Mutating a minibinder against a PilZ protein

The target was a putative type IV pilus assembly PilZ protein from Desulfobacterales, possibly a single domain of it. The site lay mostly on its beta strands, with a few loop residues taking part.

Target sequence: MRPDERRKYPRIKTDNLMSYACTDDTGQELNQGIGTALDISQGGLLLESHSPIEAKKILLTFIDPDNEFFEINGEIAYCKEIKTGMFQTGIRFSENNKNIRKAIVSIVKTYNVQKQSEK

The starting design, a helical minibinder of 77 residues: MEDIRKELEEIAEEAKSKEELEDNVMDYISELELEEKDKAKVRRVLRGFMPKIEREGIKGLEEMIDFLEKLIKRLSQ

Co-folded model of the target and the binder:
């Protein structure tokens, strides 16, 4: 059984704000910012930001409407400037655990609430 | 005891520049009853929001206030 086939998860579109902090291989903080999660799965996340993210590791922070705090560790797979001053960063999660699953459930709940208010 | 949103809103209403806004929110964070590691998390989020506030104005400010309120409440538990 191929590992990639076990890790393929559906992507869930979102527009949640994420606070991020970038670190080097020693765990030292390099910079931080705010971006928007465009989609998420159990294996990774697509982050949109107004600054390039030039780091190896990233810590993402998300607060849901019920004040649940989520921290997700990941590794940057790529960062691409999609237009002047706008960057999209592919993030691979370091591990699949309960925090990631809880964060995904929270994001789905937020998206469903937002979708109903558009009606 | 703490009405975090009202304190942050008052700081934002009284600030006459983005520098004053950031400084006064930093002072507020420093007086919170949180461990220093938790204050550092709040400061990081504030610093991350400053360019967004510069770009988006009041919308970015409202997002910062909402995010900080929720974060501080969670860290205080």
């Amino acid at each position: 059984m191929r590992p990639d086939e076990r890790r393929k998860y559906p992507r869930i579109k979102t527009d949640n704000l994420m606070s991020y902090a970038c670190t080097d291989d020693t765990g030292q903080e390099l910079n931080q910012g705010i971006g928007t999660a465009l989609d998420i799965s159990q294996g990774g996340l697509l982050l949109e930001s107004h600054s390039p993210i030039e780091a190896k590791k990233i810590l993402l922070t998300f607060i849901d409407p019920d004040n649940e705090f989520f921290e997700i560790n990941g590794e940057i797979a790529y960062c691409k400037e999609i237009k002047t001053g706008m960057f999209q960063t592919g993030i691979r999660f370091s591990e699949n655990n309960k925090n990631i699953r809880k964060a995904i459930v929270s994001i789905v709940k937020t998206y469903n609430v937002q979708k109903q208010s558009e009606k | 005891m703490e009405d975090i949103r009202k304190e942050l809103e008052e700081i934002a209403e009284e600030a006459k520049s983005k520098e004053e806004l950031e400084d006064n929110v930093m002072d507020y964070i420093s007086e919170l009853e949180l461990e220093e590691k938790d204050k550092a998390k709040v400061r990081r989020v504030l610093r991350g929001f400053m360019p967004k506030i510069e770009r988006e104005g009041i919308k970015g400010l409202e997002e910062m206030i909402d995010f900080l309120e929720k974060l501080i409440k969670r860290l205080s538990q």

The binder's third and fourth helices faced the site, which mixed hydrophobic target residues such as L17, I34, I63 and F69 with polar ones such as E29, H50 and E71. Each candidate was made from the best design so far, the incumbent, and compared with it. Every structure and outcome here came from computation, with nothing measured at the bench.

The first candidate carried R55→H in helix 3, where the arginine had rested against the target's H50 and hydrogen-bonded to it. The calculation strongly disfavored it. Histidine made no lasting contact, perhaps because it was too short here.

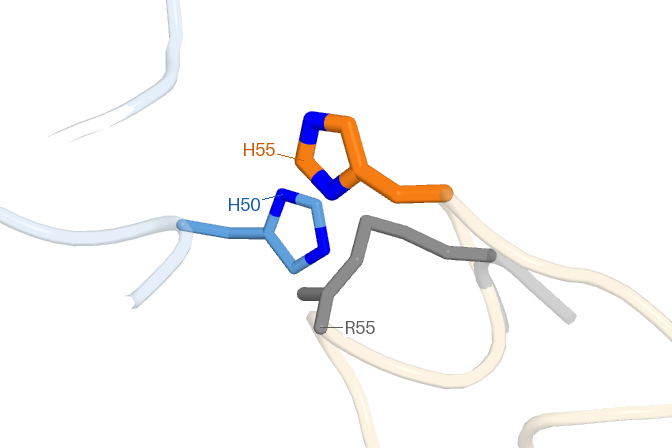
R55→H beside target H50, with the old side chain in gray, the new one in orange and target residues in blue. Dashes in these pictures mark polar contacts in a single prediction; only those that persist from model to model count as bonds in the text.

In helix 4, K70→R replaced a lysine lying against target I63 and N67. The prediction was essentially unchanged. Arginine touched the same residues, suggesting that either long, positive side chain could serve. The incumbent kept its lysine.

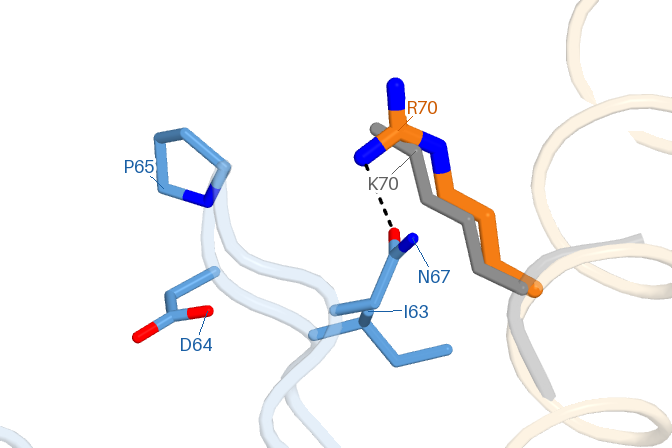
K70→R with target I63, D64, P65 and N67.

The next candidate combined F49→V and R74→V. In helix 3, F49 had sat on target L17 and I34, while in helix 4, R74 had touched F69 and formed a salt bridge with E68. The predicted loss was large. The binder could no longer be placed reliably, and either shortened side chain might have been responsible.

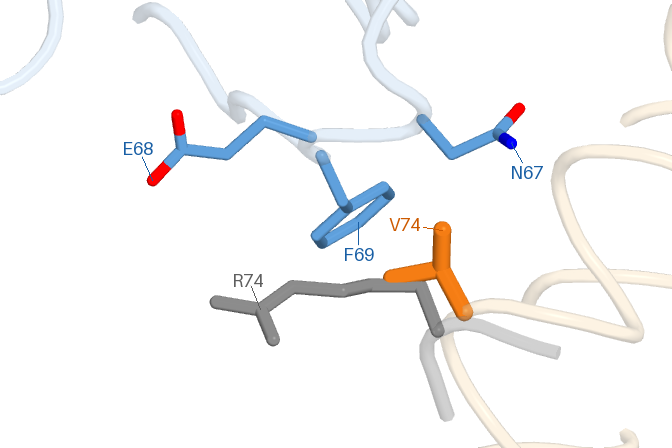
R74→V with target N67, E68 and F69.

K41→F changed a helix 3 lysine that formed a salt bridge with target E71. This was disfavored. The new ring lay on target T61 and F69, while the binder's F67 lost touch with T61. The added packing apparently did not repay the lost charge pair and contact.

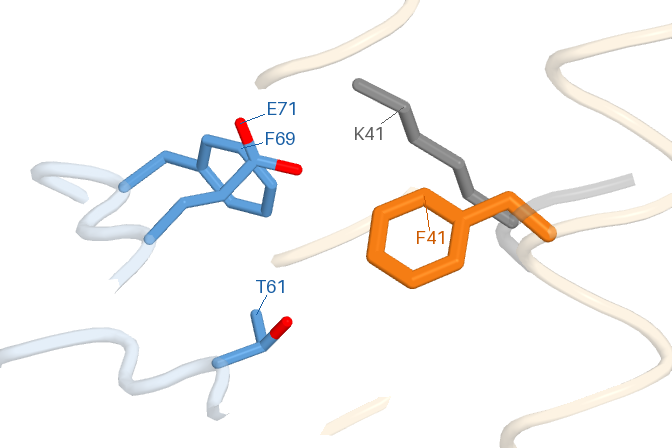
K41→F with target T61, F69 and E71.

R55→Y came together with F67→W, altering both the partner of target H50 and a helix 4 ring nestled against target S19, T61 and I63. A large predicted loss followed. Tyrosine touched H50 without the hydrogen bond, tryptophan met T61, F62 and I63, and the salt bridges from binder K41 and R74 disappeared. The bulky rings may have shifted the binder, though neither could be blamed alone.

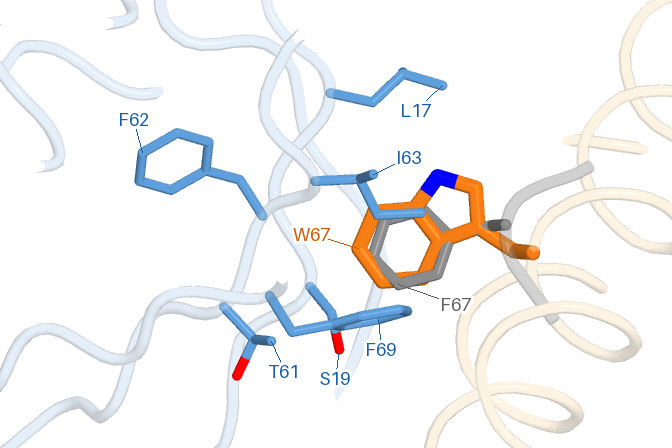
F67→W with target L17, S19, T61, F62, I63 and F69.

E63→V and R74→D both fell in helix 4, where E63 had touched target L17 and R74 had engaged E68 and F69. The calculation disfavored the pair. Valine only grazed L17, and aspartate kept F69 but lost the salt bridge. New contacts elsewhere did not compensate, possibly because a negative charge now sat near the target's acidic E68.

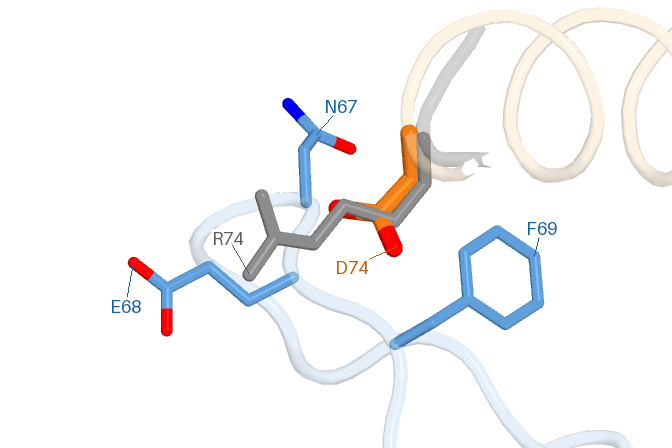
R74→D with target N67, E68 and F69.

Another candidate joined E19→P, at a helix 2 position with no stable hold on the target, to R55→H, opposite target H50. It was heavily disfavored. Histidine reached H50 this time but made no hydrogen bond. Proline can disrupt a helix, although R55→H alone had already produced a large loss.

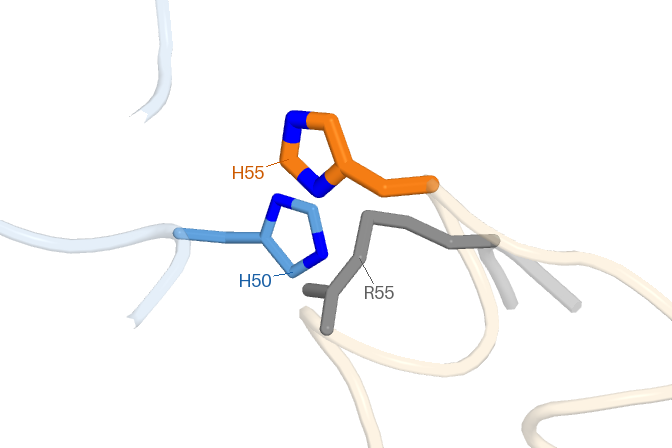
R55→H, as made alongside E19→P, with target H50.

F49→M put a flexible hydrophobic chain in place of the ring on target L17 and I34. The result was a steep predicted loss. No dependable arrangement of the complex emerged, suggesting that hydrophobicity alone was insufficient here.

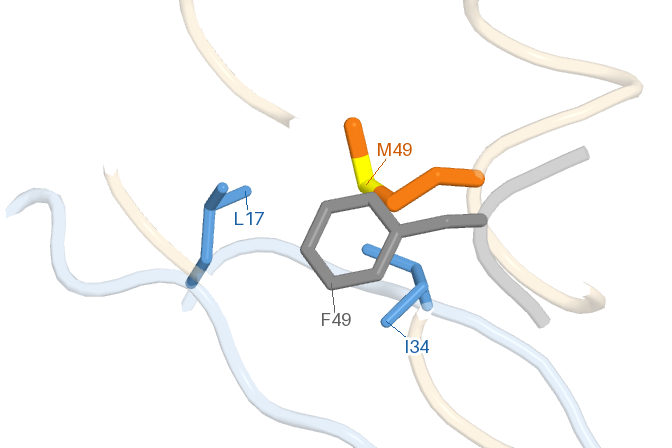
F49→M with target L17 and I34.

With F49→L, the ring on the same two target residues gave way to a branched side chain. The calculation strongly disfavored this too. The binder's placement was again uncertain, so the broad, flat face of phenylalanine probably mattered.

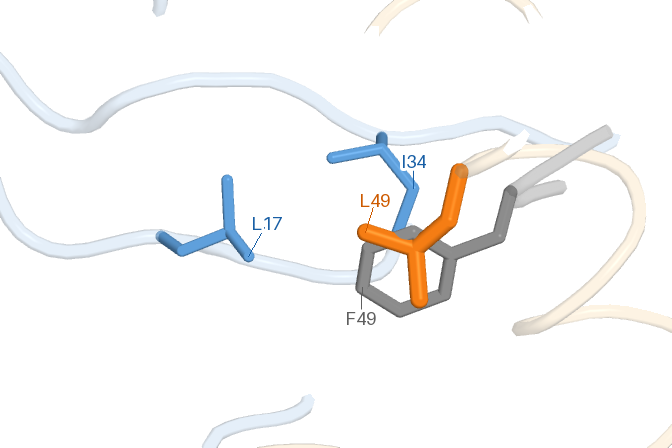
F49→L with target L17 and I34.

F67→A cut the side chain touching target S19, T61 and I63 down to a methyl group. It brought a large predicted loss. The binder found no convincing position, plausibly because alanine left a gap against the strands.

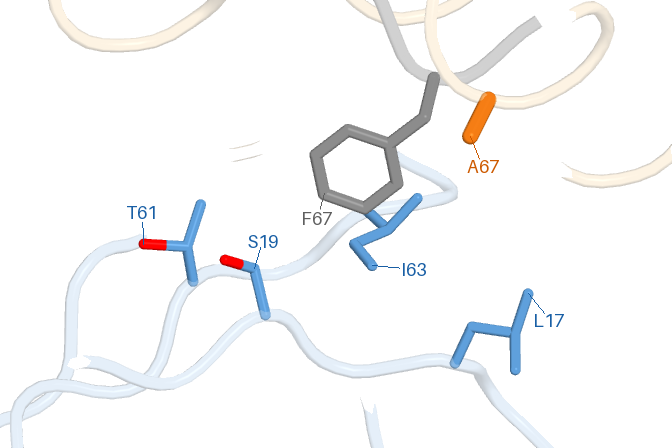
F67→A with target L17, S19, T61 and I63.

F67→N changed the same ring, accompanied by K70→V at the lysine on target I63 and N67. This candidate was sharply disfavored. Its structure was too uncertain to interpret, but a small polar amide would likely be a poor match for I63. The valine's share remained unknown.

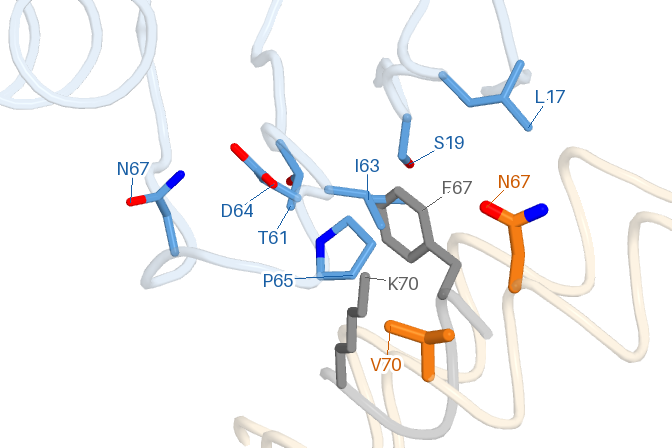
F67→N and K70→V with target residues including S19, T61, I63 and N67.

R74→F exchanged the arginine contacting target E68 and F69 for an aromatic ring. The calculation came out about level, and the incumbent stayed. Phenylalanine still lay against F69, which suggested that the salt bridge was dispensable when a large side chain supplied packing.

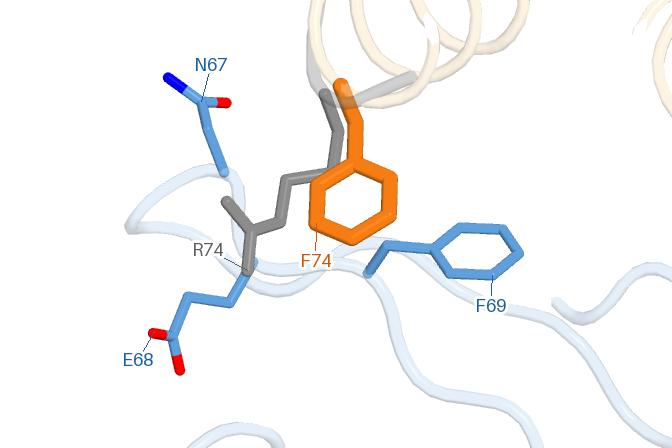
R74→F with target N67, E68 and F69.

In helix 3, V45→A was paired with F49→I. V45 had only brushed target S19 and I34, while F49 had covered L17 and I34. The predicted loss was large, and the binder's position became unclear. That fit the other F49 replacements, though the alanine might also have contributed.

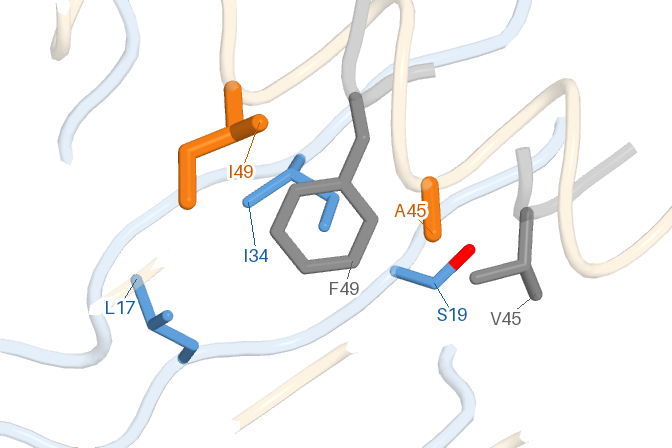
V45→A and F49→I with target L17, S19 and I34.

L75→F altered a helix 4 leucine that had no consistent contact with the target. It was favored by the calculation and became the incumbent. The ring reached target F69, although binder F67 lost its contacts with T61 and I63. The likely benefit was aromatic packing from a position that had offered the target little.

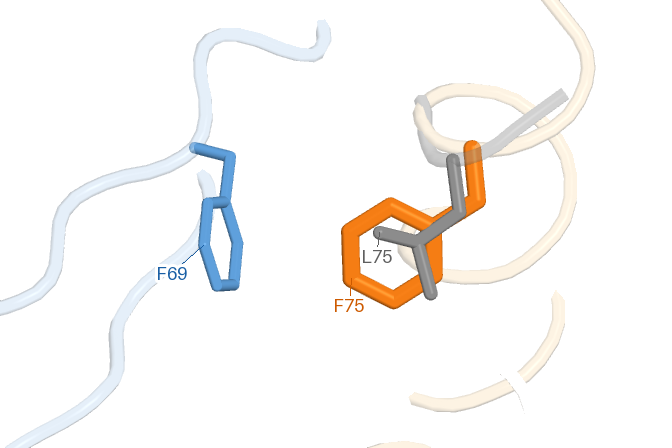
L75→F with target F69.

On that background came K52→Y and R55→H in helix 3, where K52 had touched target I34 and R55 had hydrogen-bonded to H50. Together they gave a predicted gain, and both were carried forward. Tyrosine spanned target L17, I34 and H50, and histidine also rested on H50. Elsewhere on the binder, V45 settled onto target S19, while R47 and E56 hydrogen-bonded to Q32 and H50, respectively.

R55→H had been costly on the starting design, so its surroundings seemed to matter. Tyrosine may have supplied broader packing while E56 took over the hydrogen bond to H50. K52→Y was never tried alone, however, so the gain belonged to the pair.

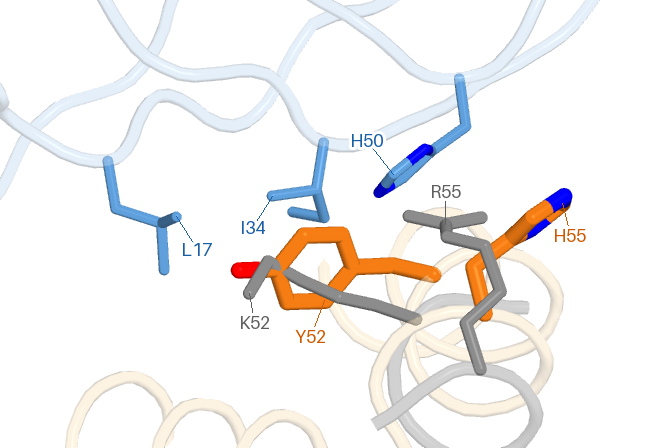
K52→Y and R55→H with target L17, I34 and H50.

K70→R was then tried on this incumbent, whose lysine still lay against target I63 and N67. It made no appreciable difference to the prediction and was not kept. Arginine held I63 and hydrogen-bonded to the backbone of target D64, while binder R44 lost its salt bridge to E29. The changes may have cancelled out.

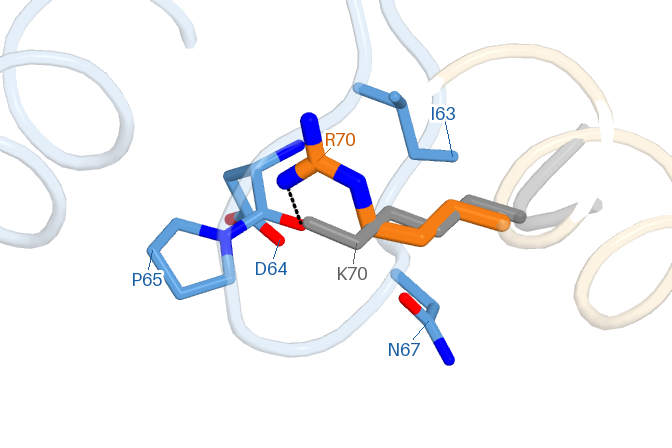
K70→R on the updated incumbent, with target I63, D64, P65 and N67.

The best design therefore carried K52→Y, R55→H and L75→F. The calculation favored it over the start, and its interface was predicted with confidence.

Final sequence: MEDIRKELEEIAEEAKSKEELEDNVMDYISELELEEKDKAKVRRVLRGFMPYIEHEGIKGLEEMIDFLEKLIKRFSQ

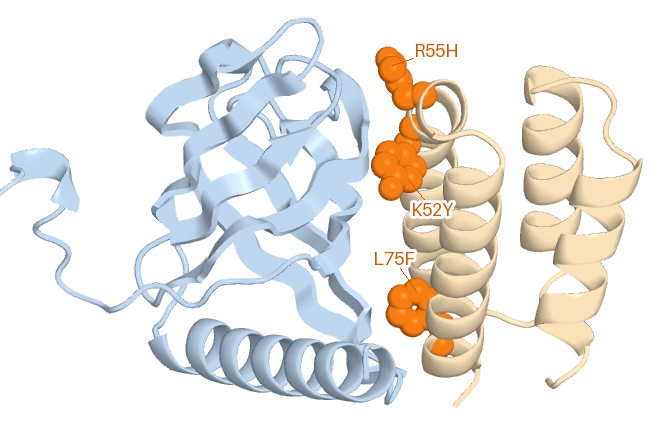
The final complex, with the target in pale blue, the binder in pale orange and the mutated side chains as orange spheres.

For this target, the predictions favored aromatic rings laid on the hydrophobic residues of the strands. Binder F49 on target L17 and I34, and F67 beside I63, appeared to carry the interface, since every candidate replacing either suffered a large predicted loss. Gains came from extending that surface, with F75 on target F69 and the Y52 and H55 pair around L17, I34 and H50.

Around those rings, the best design kept positive side chains at binder positions 41, 44 and 47, facing the target's acidic E71 and E29. Position 70 accepted lysine or arginine, and position 74 arginine or phenylalanine. The predictions argued against non-aromatic replacements at 49, shrinking 67, trading the charge at 41 for a ring, and giving up the hydrogen bond to target H50 with nothing to take its place.